User: How does a nanobody grip a site that mixes exposed backbone, a small hydrophobic patch and acidic side chains? The target is a rhodanese-like domain-containing protein from Rhodococcus.

Target sequence: MVELNSGSSVAPEVAHQVVSDGGMLIDVRRVATREEAGVINGAISVLKPDVTIRFGSGGDLEHAARDRPIVVFCTSEGGSGPVVEQLAAMGFTPVVHVSGGYPAWRGAGLDPLPESATGSWS

Starting nanobody: QVQLQESGGGLVQAGGSLRLSCAASGSLDDMHIVGWYRQAPGKQREFVAISMRRPTIYAGSVKGRFTISRDNAKNTVYLQMNSLEPEDTAVYYCNVREGKDKYWGQGTQVTVSA

Co-folded model of the target and the binder:
């Protein structure tokens, strides 16, 4: 059993557990970065400037549950940290992010996320 | 449909301990996400703790003082609260998530006197 604190960065293996066990994975990297470095299947792409719009009234993520655990990643913790704070301010809790960002996730050799963790809402 | 009943709240002096229980009317298993939230008068409900299948996540304000646990054989979720402070005074709510379905208890009052 792994014990975490909301707002913290967590190892990629731990982030993978959170998402696999019912959390939501959010990729906040720029489009060019995702195209160059690749993506994580199952992640929902949300550009940093669009967080308020996408989760706000009329946005496509307006109805995302405020209590569903969220894992955020960018290329680094410096990129994802402000988004963690922003989501917490919007009422999302718990929220964590990936220590070492996308490169650490890729380097960890993790299994593919289960179908239940994909970005599909069906 | 799951019904939840909290118990174990009460009045306690600062520094004391309480254990909250949450009895579920249906079967609990490891795929259920179980949690505790609290609401103080005049404040928004705030996250306290959740237990997922493998990870457990706590609010920073309760770090090291509170422990969530569950006993699926008894269909019960627990919150052990140690080193209580007056700021912990709130109504505590149990929550169970089964996929998209969420169930809430009616709450139990915890009051911590100085």
């Amino acid at each position: 059993m792994v014990e975490l604190n909301s707002g913290s960065s967590v190892a990629p293996e731990v982030a993978h557990q959170v998402v696999s066990d019912g959390g939501m994975l959010i990729d906040v990297r720029r489009v060019a970065t995702r195209e160059e470095a690749g993506v994580i299947n199952g992640a929902i792409s949300v550009l940093k400037p669009d967080v308020t719009i996408r989760f706000g009234s009329g946005g496509d993520l307006e109805h995302a549950a405020r209590d569903r655990p969220i894992v955020v990643f960018c290329t680094s913790e410096g990129g994802s940290g402000p988004v963690v704070e922003q989501l917490a301010a919007m009422g999302f809790t718990p929220v964590v992010h990936v220590s070492g960002g996308y490169p650490a996730w890729r380097g960890a050799g993790l299994d593919p996320l289960p179908e239940s963790a994909t970005g599909s809402w069906s | 449909q799951v019904q939840l009943q909290e118990s174990g709240g009460g009045l306690v002096q600062a520094g004391g301990s309480l254990r909250l229980s949450c009895a579920a009317s249906g079967s609990l298993d490891d795929m259920h996400i179980v949690g505790w939230y609290r609401q103080a008068p005049g404040k928004q409900r705030e996250f306290v703790a959740i237990s997922m299948r493998r990870p457990t996540i706590y609010a920073g304000s309760v770090k090291g003082r509170f422990t969530i646990s569950r006993d699926n054989a008894k269909n019960t979720v627990y919150l052990q609260m140690n080193s209580l402070e007056p700021e912990d005074t709130a109504v505590y709510y149990c929550n169970v998530r089964e996929g998209k379905d969420k169930y809430w208890g009616q709450g139990t009052q915890v009051t911590v006197s100085a």

Model: It has to pair with the backbone, cover the patch and replace the water around the carboxylates. Initially, the binder's CDR2 runs alongside target Val2 to Ser6 and covers Val18, Pro69 and Pro94, while basic binder residues meet target Asp21 and Asp67. Numbering is sequential along each chain, with no antibody scheme. The structures here are models, so every effect on binding is a prediction.

User: The first step is R54G in CDR2. Binder Arg54 packs against target Gln17 and makes a salt bridge and a backbone hydrogen bond with Asp21. What happens?

Model: Predicted binding is weaker. Glycine keeps the backbone bond but loses the packing and the charge pair, which probably explains the drop.

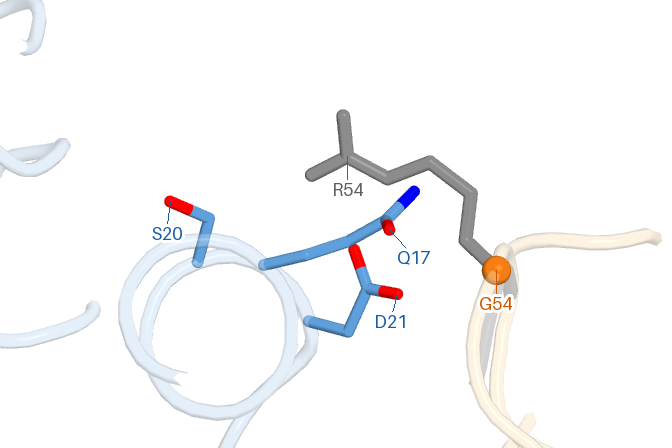
R54G near target Gln17, Ser20 and Asp21, with the old side chain gray, the new one orange and target residues blue. Only one of the repeated predictions is pictured each time, with dashes for its possible hydrogen bonds; some don't hold up in repeat predictions, and the text doesn't count them.

User: What about K102M in CDR3, where the lysine forms a salt bridge with target Asp67?

Model: Predicted affinity decreases sharply. Methionine only rests against Asp67, and binder Arg97 loses its own bridge to that residue. Covering a carboxylate without offering a hydrogen bond is likely costly.

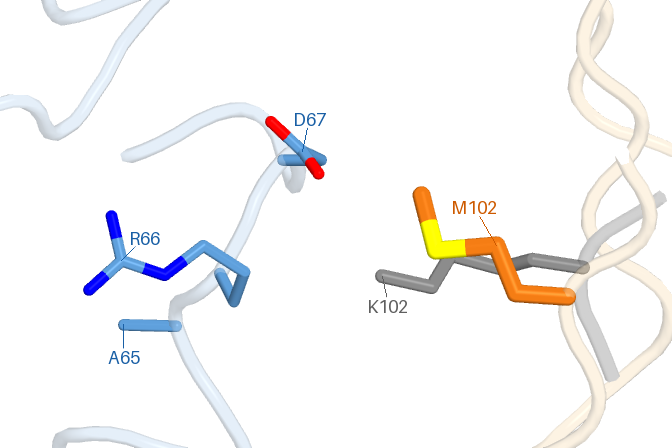
K102M beside target Ala65, Arg66 and Asp67.

User: Next come I33S, I57W and A59S. Binder Ile57 packs on target Leu4, Asn5, Ser6 and Pro94, while Ile33 in CDR1 grazes Asp21 and Gly22, and Ala59 grazes Asn5.

Model: This variant ranks far lower, with no reliable placement on the target. Tryptophan may be too bulky for the isoleucine's space, but the three effects cannot be separated.

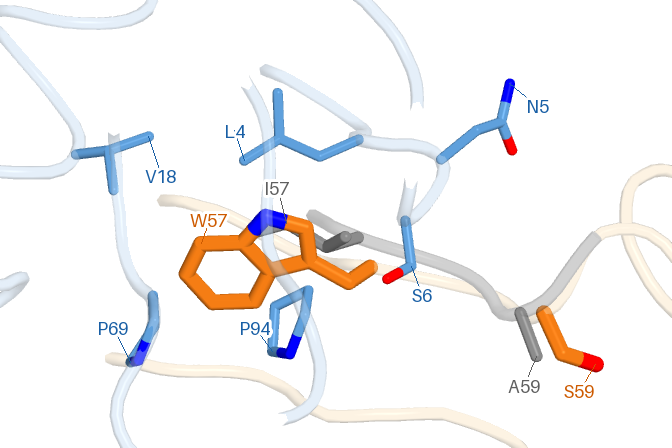
I57W and A59S near target Leu4, Asn5, Ser6 and Pro94.

User: And Y58L with R97Y? Binder Tyr58 lies against target Glu3 and pairs its backbone with Leu4 and Ser6. Binder Arg97 bridges to target Asp67, close to the like-charged Arg68.

Model: The pair underperforms in silico. Leu58 preserves the tyrosine's contacts, while Tyr97 hydrogen-bonds to target Asp67 and packs against it and Trp121. The lost salt bridge is a plausible cause, though neither change is isolated.

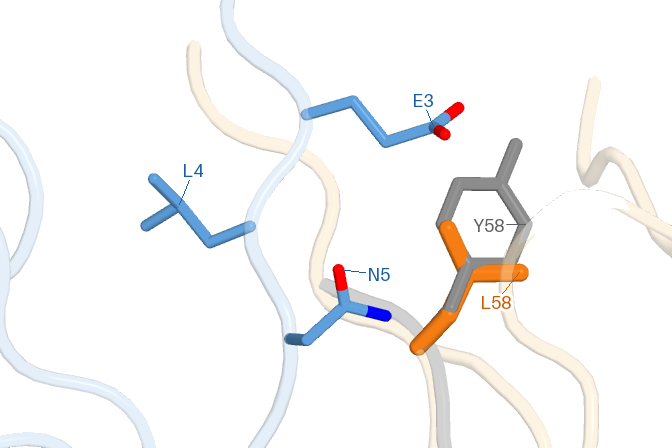
Y58L beside target Glu3, Leu4 and Asn5.

User: K100E reverses a charge in CDR3, at a lysine with no consistent target contact. How does it fare?

Model: Predicted affinity increases, and this becomes the best design so far. Glu100 only brushes target Ser120 and Trp121, while binder Ile33 now packs on Trp121 and binder Arg54 on Asp21. Such light contacts explain little; shedding a positive charge may help the loop settle.

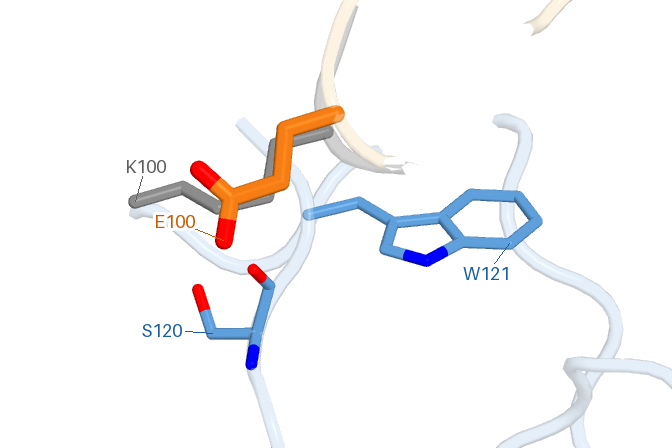
K100E near target Ser120 and Trp121.

User: With Glu100 carried forward, what does R54Y do? The arginine packs on target Gln17 and Asp21, with its salt bridge and backbone bond intact.

Model: It ranks lower. Like glycine, tyrosine retains only the backbone bond to Asp21, suggesting that bulk cannot substitute for a positive charge here.

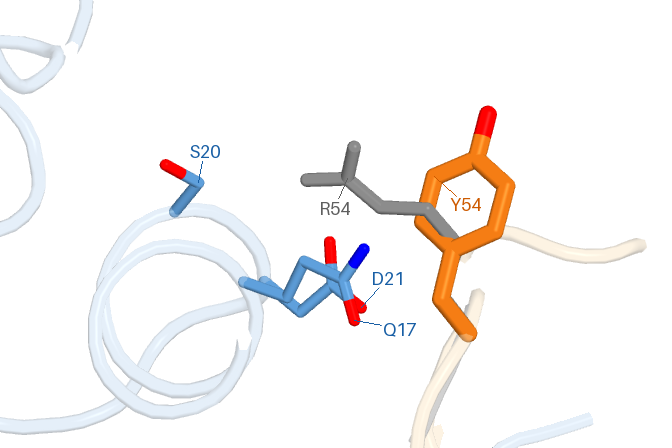
R54Y near target Gln17, Ser20 and Asp21.

User: The next step combines R54T and E100Y, replacing that same partner of target Asp21 and the glutamate that brushes Ser120 and Trp121.

Model: Predicted binding is much weaker, and the complex is too uncertain to read contacts from. Threonine cannot form the salt bridge, which fits the earlier results, but Tyr100 may contribute too.

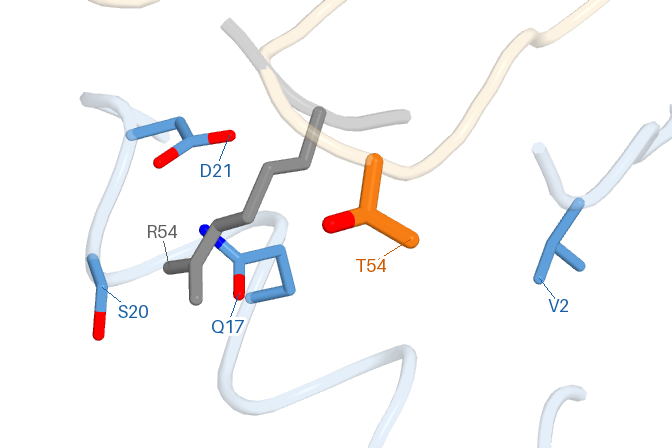
R54T near target Val2, Gln17, Ser20 and Asp21.

User: What about R53N with R54Y? Both binder arginines pack against target Asp21 and form salt bridges with it.

Model: The design ranks far lower and has no dependable pose. R54Y alone costs less, so removing the second positive charge beside Asp21 probably compounds the loss.

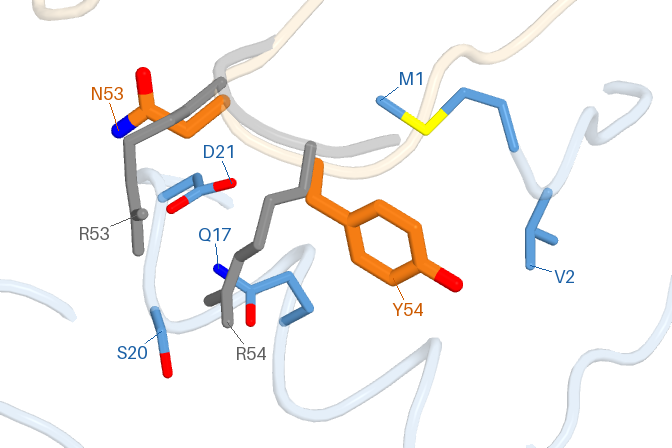
R53N and R54Y near target Gln17, Ser20 and Asp21.

User: Now T56W and Y58F. Both binder residues touch target Glu3, with Thr56 pairing its backbone to Val2 and Leu4, and Tyr58 to Leu4 and Ser6.

Model: Predicted affinity falls steeply, leaving no credible binding arrangement. Phenylalanine removes only a hydroxyl, so the likelier cause is a large indole disturbing the paired strands.

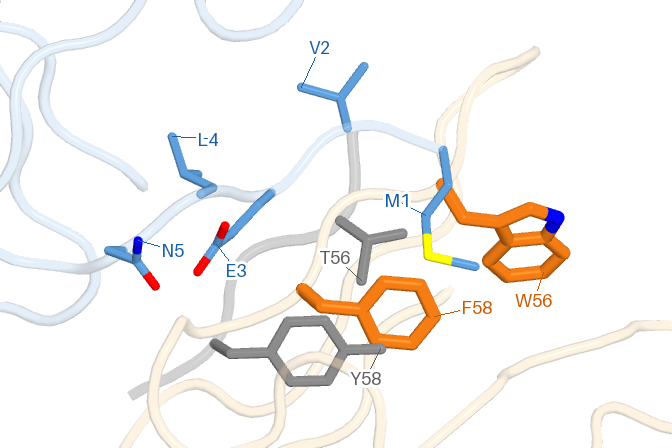
T56W and Y58F along target Met1 to Asn5.

User: How do R54Y, P55L and I57V fare together? Binder Arg54 bridges to target Asp21, Pro55 packs on Gln17, Val18 and Asp21, and Ile57 on Leu4, Ser6 and Pro94.

Model: They underperform badly in silico, with no trustworthy pose. Beyond the lost charge, leucine may crowd the target helix or valine may underfill the space beside Pro94.

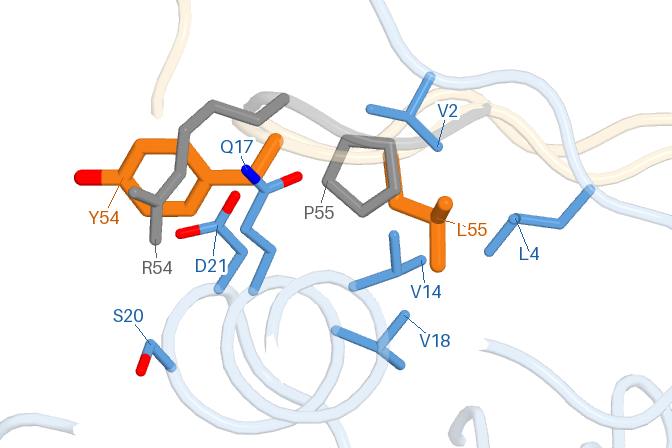
R54Y and P55L, laid onto the earlier design's pose, near target Leu4, Gln17, Val18 and Asp21.

User: What does I33Q do, given that the binder's isoleucine packs on target Trp121?

Model: Predicted binding is weaker. Gln33 hydrogen-bonds to the backbone of target Asp67 and packs on Pro69 and Trp121, while binder Arg53 stops packing on Asp21. The new bond may not repay the cost of taking an amide out of water.

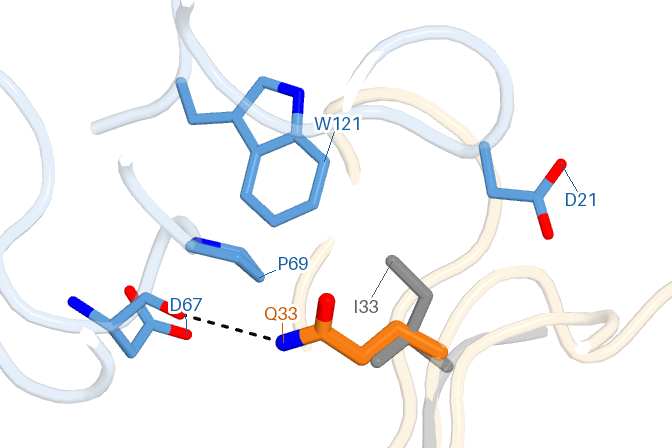
I33Q among target Asp21, Asp67, Pro69 and Trp121.

User: Next are P55V and T56K. Binder Pro55 sits against target Gln17, Val18 and Asp21; Thr56 touches Glu3 and pairs with the backbone of Val2 and Leu4.

Model: This pair outperforms the best design so far in silico and replaces it. Val55 packs on target Leu4 and Val18, and Lys56 lies along Met1 and Glu3 with the pairing preserved. Binder Arg54 trades its backbone bond and packing at Asp21 for a backbone bond to Val2, and binder Ile33 shifts from Trp121 to Gly22 and Pro69. Valine suits strands and may help extend the pairing, though the credit belongs to both changes together.

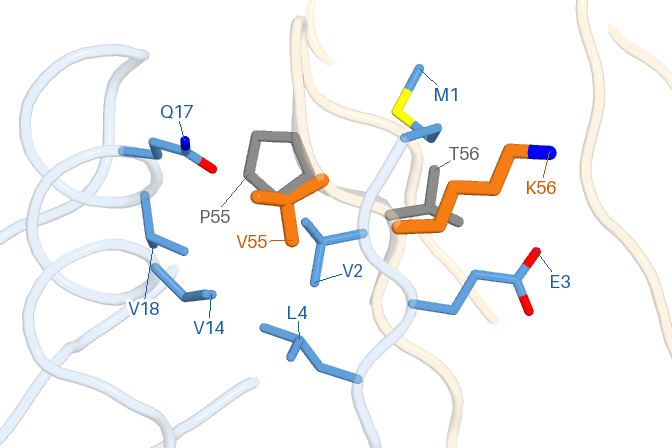
P55V and T56K near target Met1, Glu3, Leu4 and Val18.

User: On that background, what about R53K, G99E and K102S? Binder Arg53 bridges to target Asp21 and Lys102 to Asp67, while Gly99 has no steady partner.

Model: Predicted binding is stronger, so all three carry forward. Lys53 packs on Asp21 without a salt bridge, and Glu99 makes no lasting contact. Ser102 hydrogen-bonds to Asp67, which also gains a hydrogen bond from binder Asn95 and packing from Arg97. Binder Tyr37 now bonds to the backbone of target Thr93. No change is isolated, but the contrast with methionine suggests that position 102 needs a hydrogen-bond donor more than a charge.

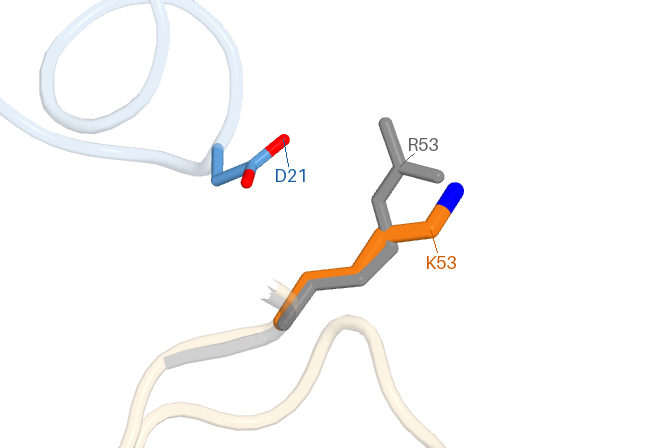
R53K beside target Asp21.

User: Binder Glu100 now hydrogen-bonds to target Ser120. What happens with E100P?

Model: Predicted affinity is essentially unchanged, and Glu100 stays. Proline just grazes target Ser122, while binder Glu99 gains a salt bridge with target Arg68, perhaps compensating. This also fits the idea that K100E helps mainly by removing the lysine.

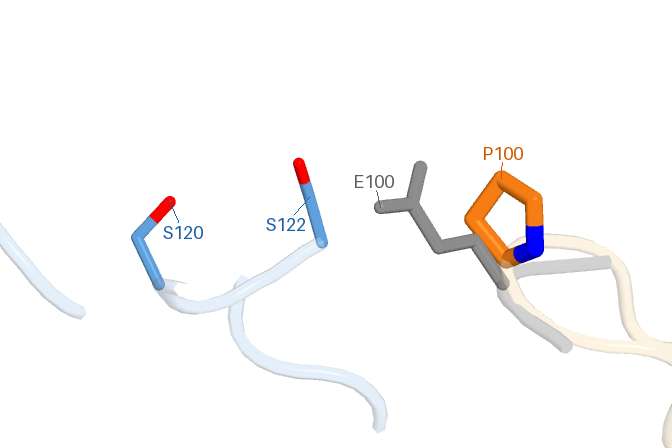
E100P near target Ser120 and Ser122.

User: And Y58F alone, at the tyrosine that touches target Glu3 and pairs with Leu4 and Ser6?

Model: It ranks about the same, so Tyr58 is kept. Phenylalanine makes the same contacts, implying that the hydroxyl is dispensable. That points further to T56W in the earlier pair, although the background differs.

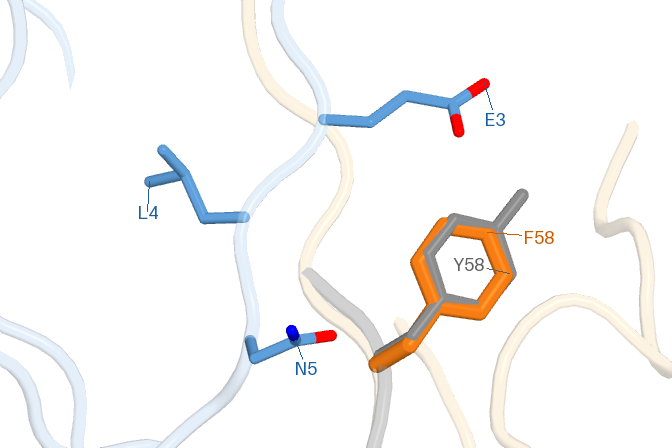
Y58F beside target Glu3, Leu4 and Asn5.

User: What about V55P, I57T and Y58F? Binder Val55 packs on target Leu4 and Val18, Ile57 on Leu4, Ser6 and Pro94, and Tyr58 on Glu3.

Model: Predicted binding is far weaker, and the models offer no convincing pose. Since Y58F alone is neutral, suspicion falls on the other two. Threonine puts a hydroxyl into a largely nonpolar spot, and restoring proline may undo the extended pairing.

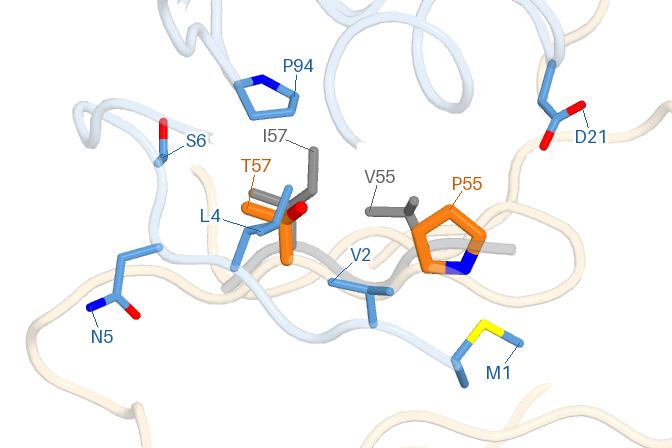
V55P and I57T, laid onto the earlier design's pose, near target Val2, Leu4, Ser6 and Pro94.

User: How do I50W and S51V do? In CDR2, Ile50 rests on target Pro69 and Pro94, and Ser51 lightly touches Met1.

Model: The variant ranks much lower, and its placement is unresolved. Tryptophan may overfill the space against the two prolines, though an effect of valine cannot be excluded.

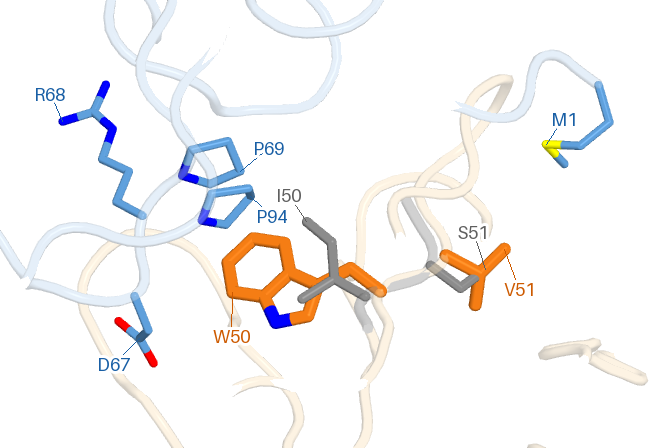
I50W and S51V near target Met1, Pro69 and Pro94.

User: And V55Y with R97G? Binder Val55 packs on target Leu4 and Val18. Binder Arg97 packs on target Asp67 and Arg68, bridges to Asp67 and bonds to the backbone of Ser122.

Model: Predicted affinity decreases greatly, with no reliable complex to inspect. Tyrosine may not fit the valine's niche, and glycine removes a well-connected side chain; either could be responsible.

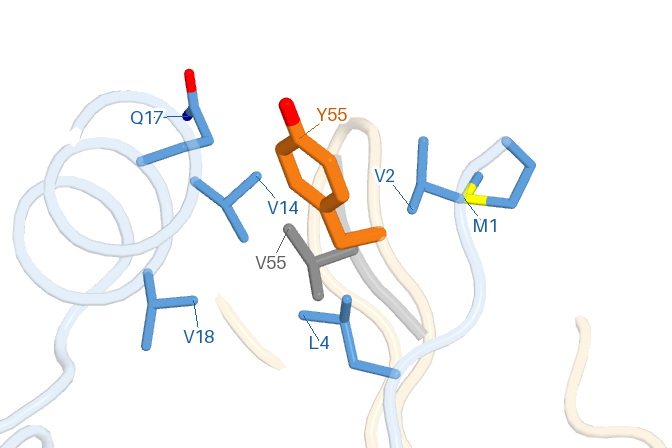
V55Y near target Val2, Leu4, Val14 and Val18.

User: Which design comes out best overall, and what does this target want?

Model: The best carries R53K, P55V, T56K, G99E, K100E and K102S. It ranks far higher than the start, with a confidently modeled interface.

Its sequence is: QVQLQESGGGLVQAGGSLRLSCAASGSLDDMHIVGWYRQAPGKQREFVAISMKRVKIYAGSVKGRFTISRDNAKNTVYLQMNSLEPEDTAVYYCNVREEEDSYWGQGTQVTVSA

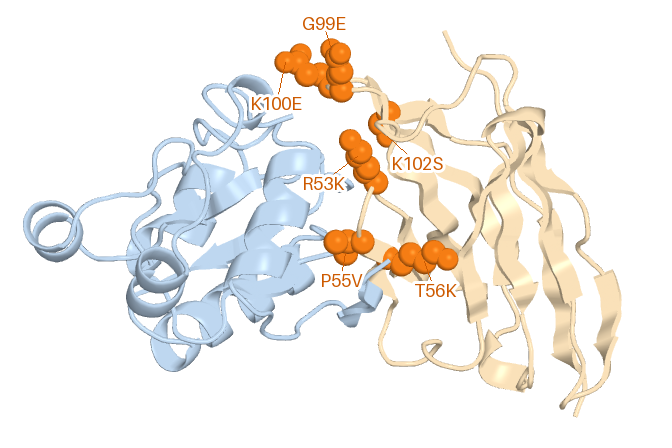
The whole final complex, with the target pale blue, the binder pale orange and side chains that differ from the start as orange spheres.

The predictions favor a CDR2 strand whose backbone, at binder positions 54, 56 and 58, pairs with target Val2, Leu4 and Ser6. Valine at 55 with lysine at 56 suits it, and either tyrosine or phenylalanine serves at 58. Alongside, binder Ile33, Phe47, Ile50, Met52, Val55 and Ile57 cover the patch around target Leu4, Val18, Pro69 and Pro94, which appears to prefer nonpolar side chains of about these sizes.

At the acidic sites, the predictions favor binder Arg54 against target Asp21, with a basic neighbor at 53, and binder Arg97 against target Asp67, supported by donors such as Asn95 and Ser102. Binder position 100 accepts glutamate or proline.

The binder changes to avoid are an uncharged residue at 54, methionine at 102 and glutamine at 33. Large aromatics at 50, 55, 56 or 57, a smaller residue at 57 and loss of Arg97 also look unfavorable, though each appears only in combination with other changes.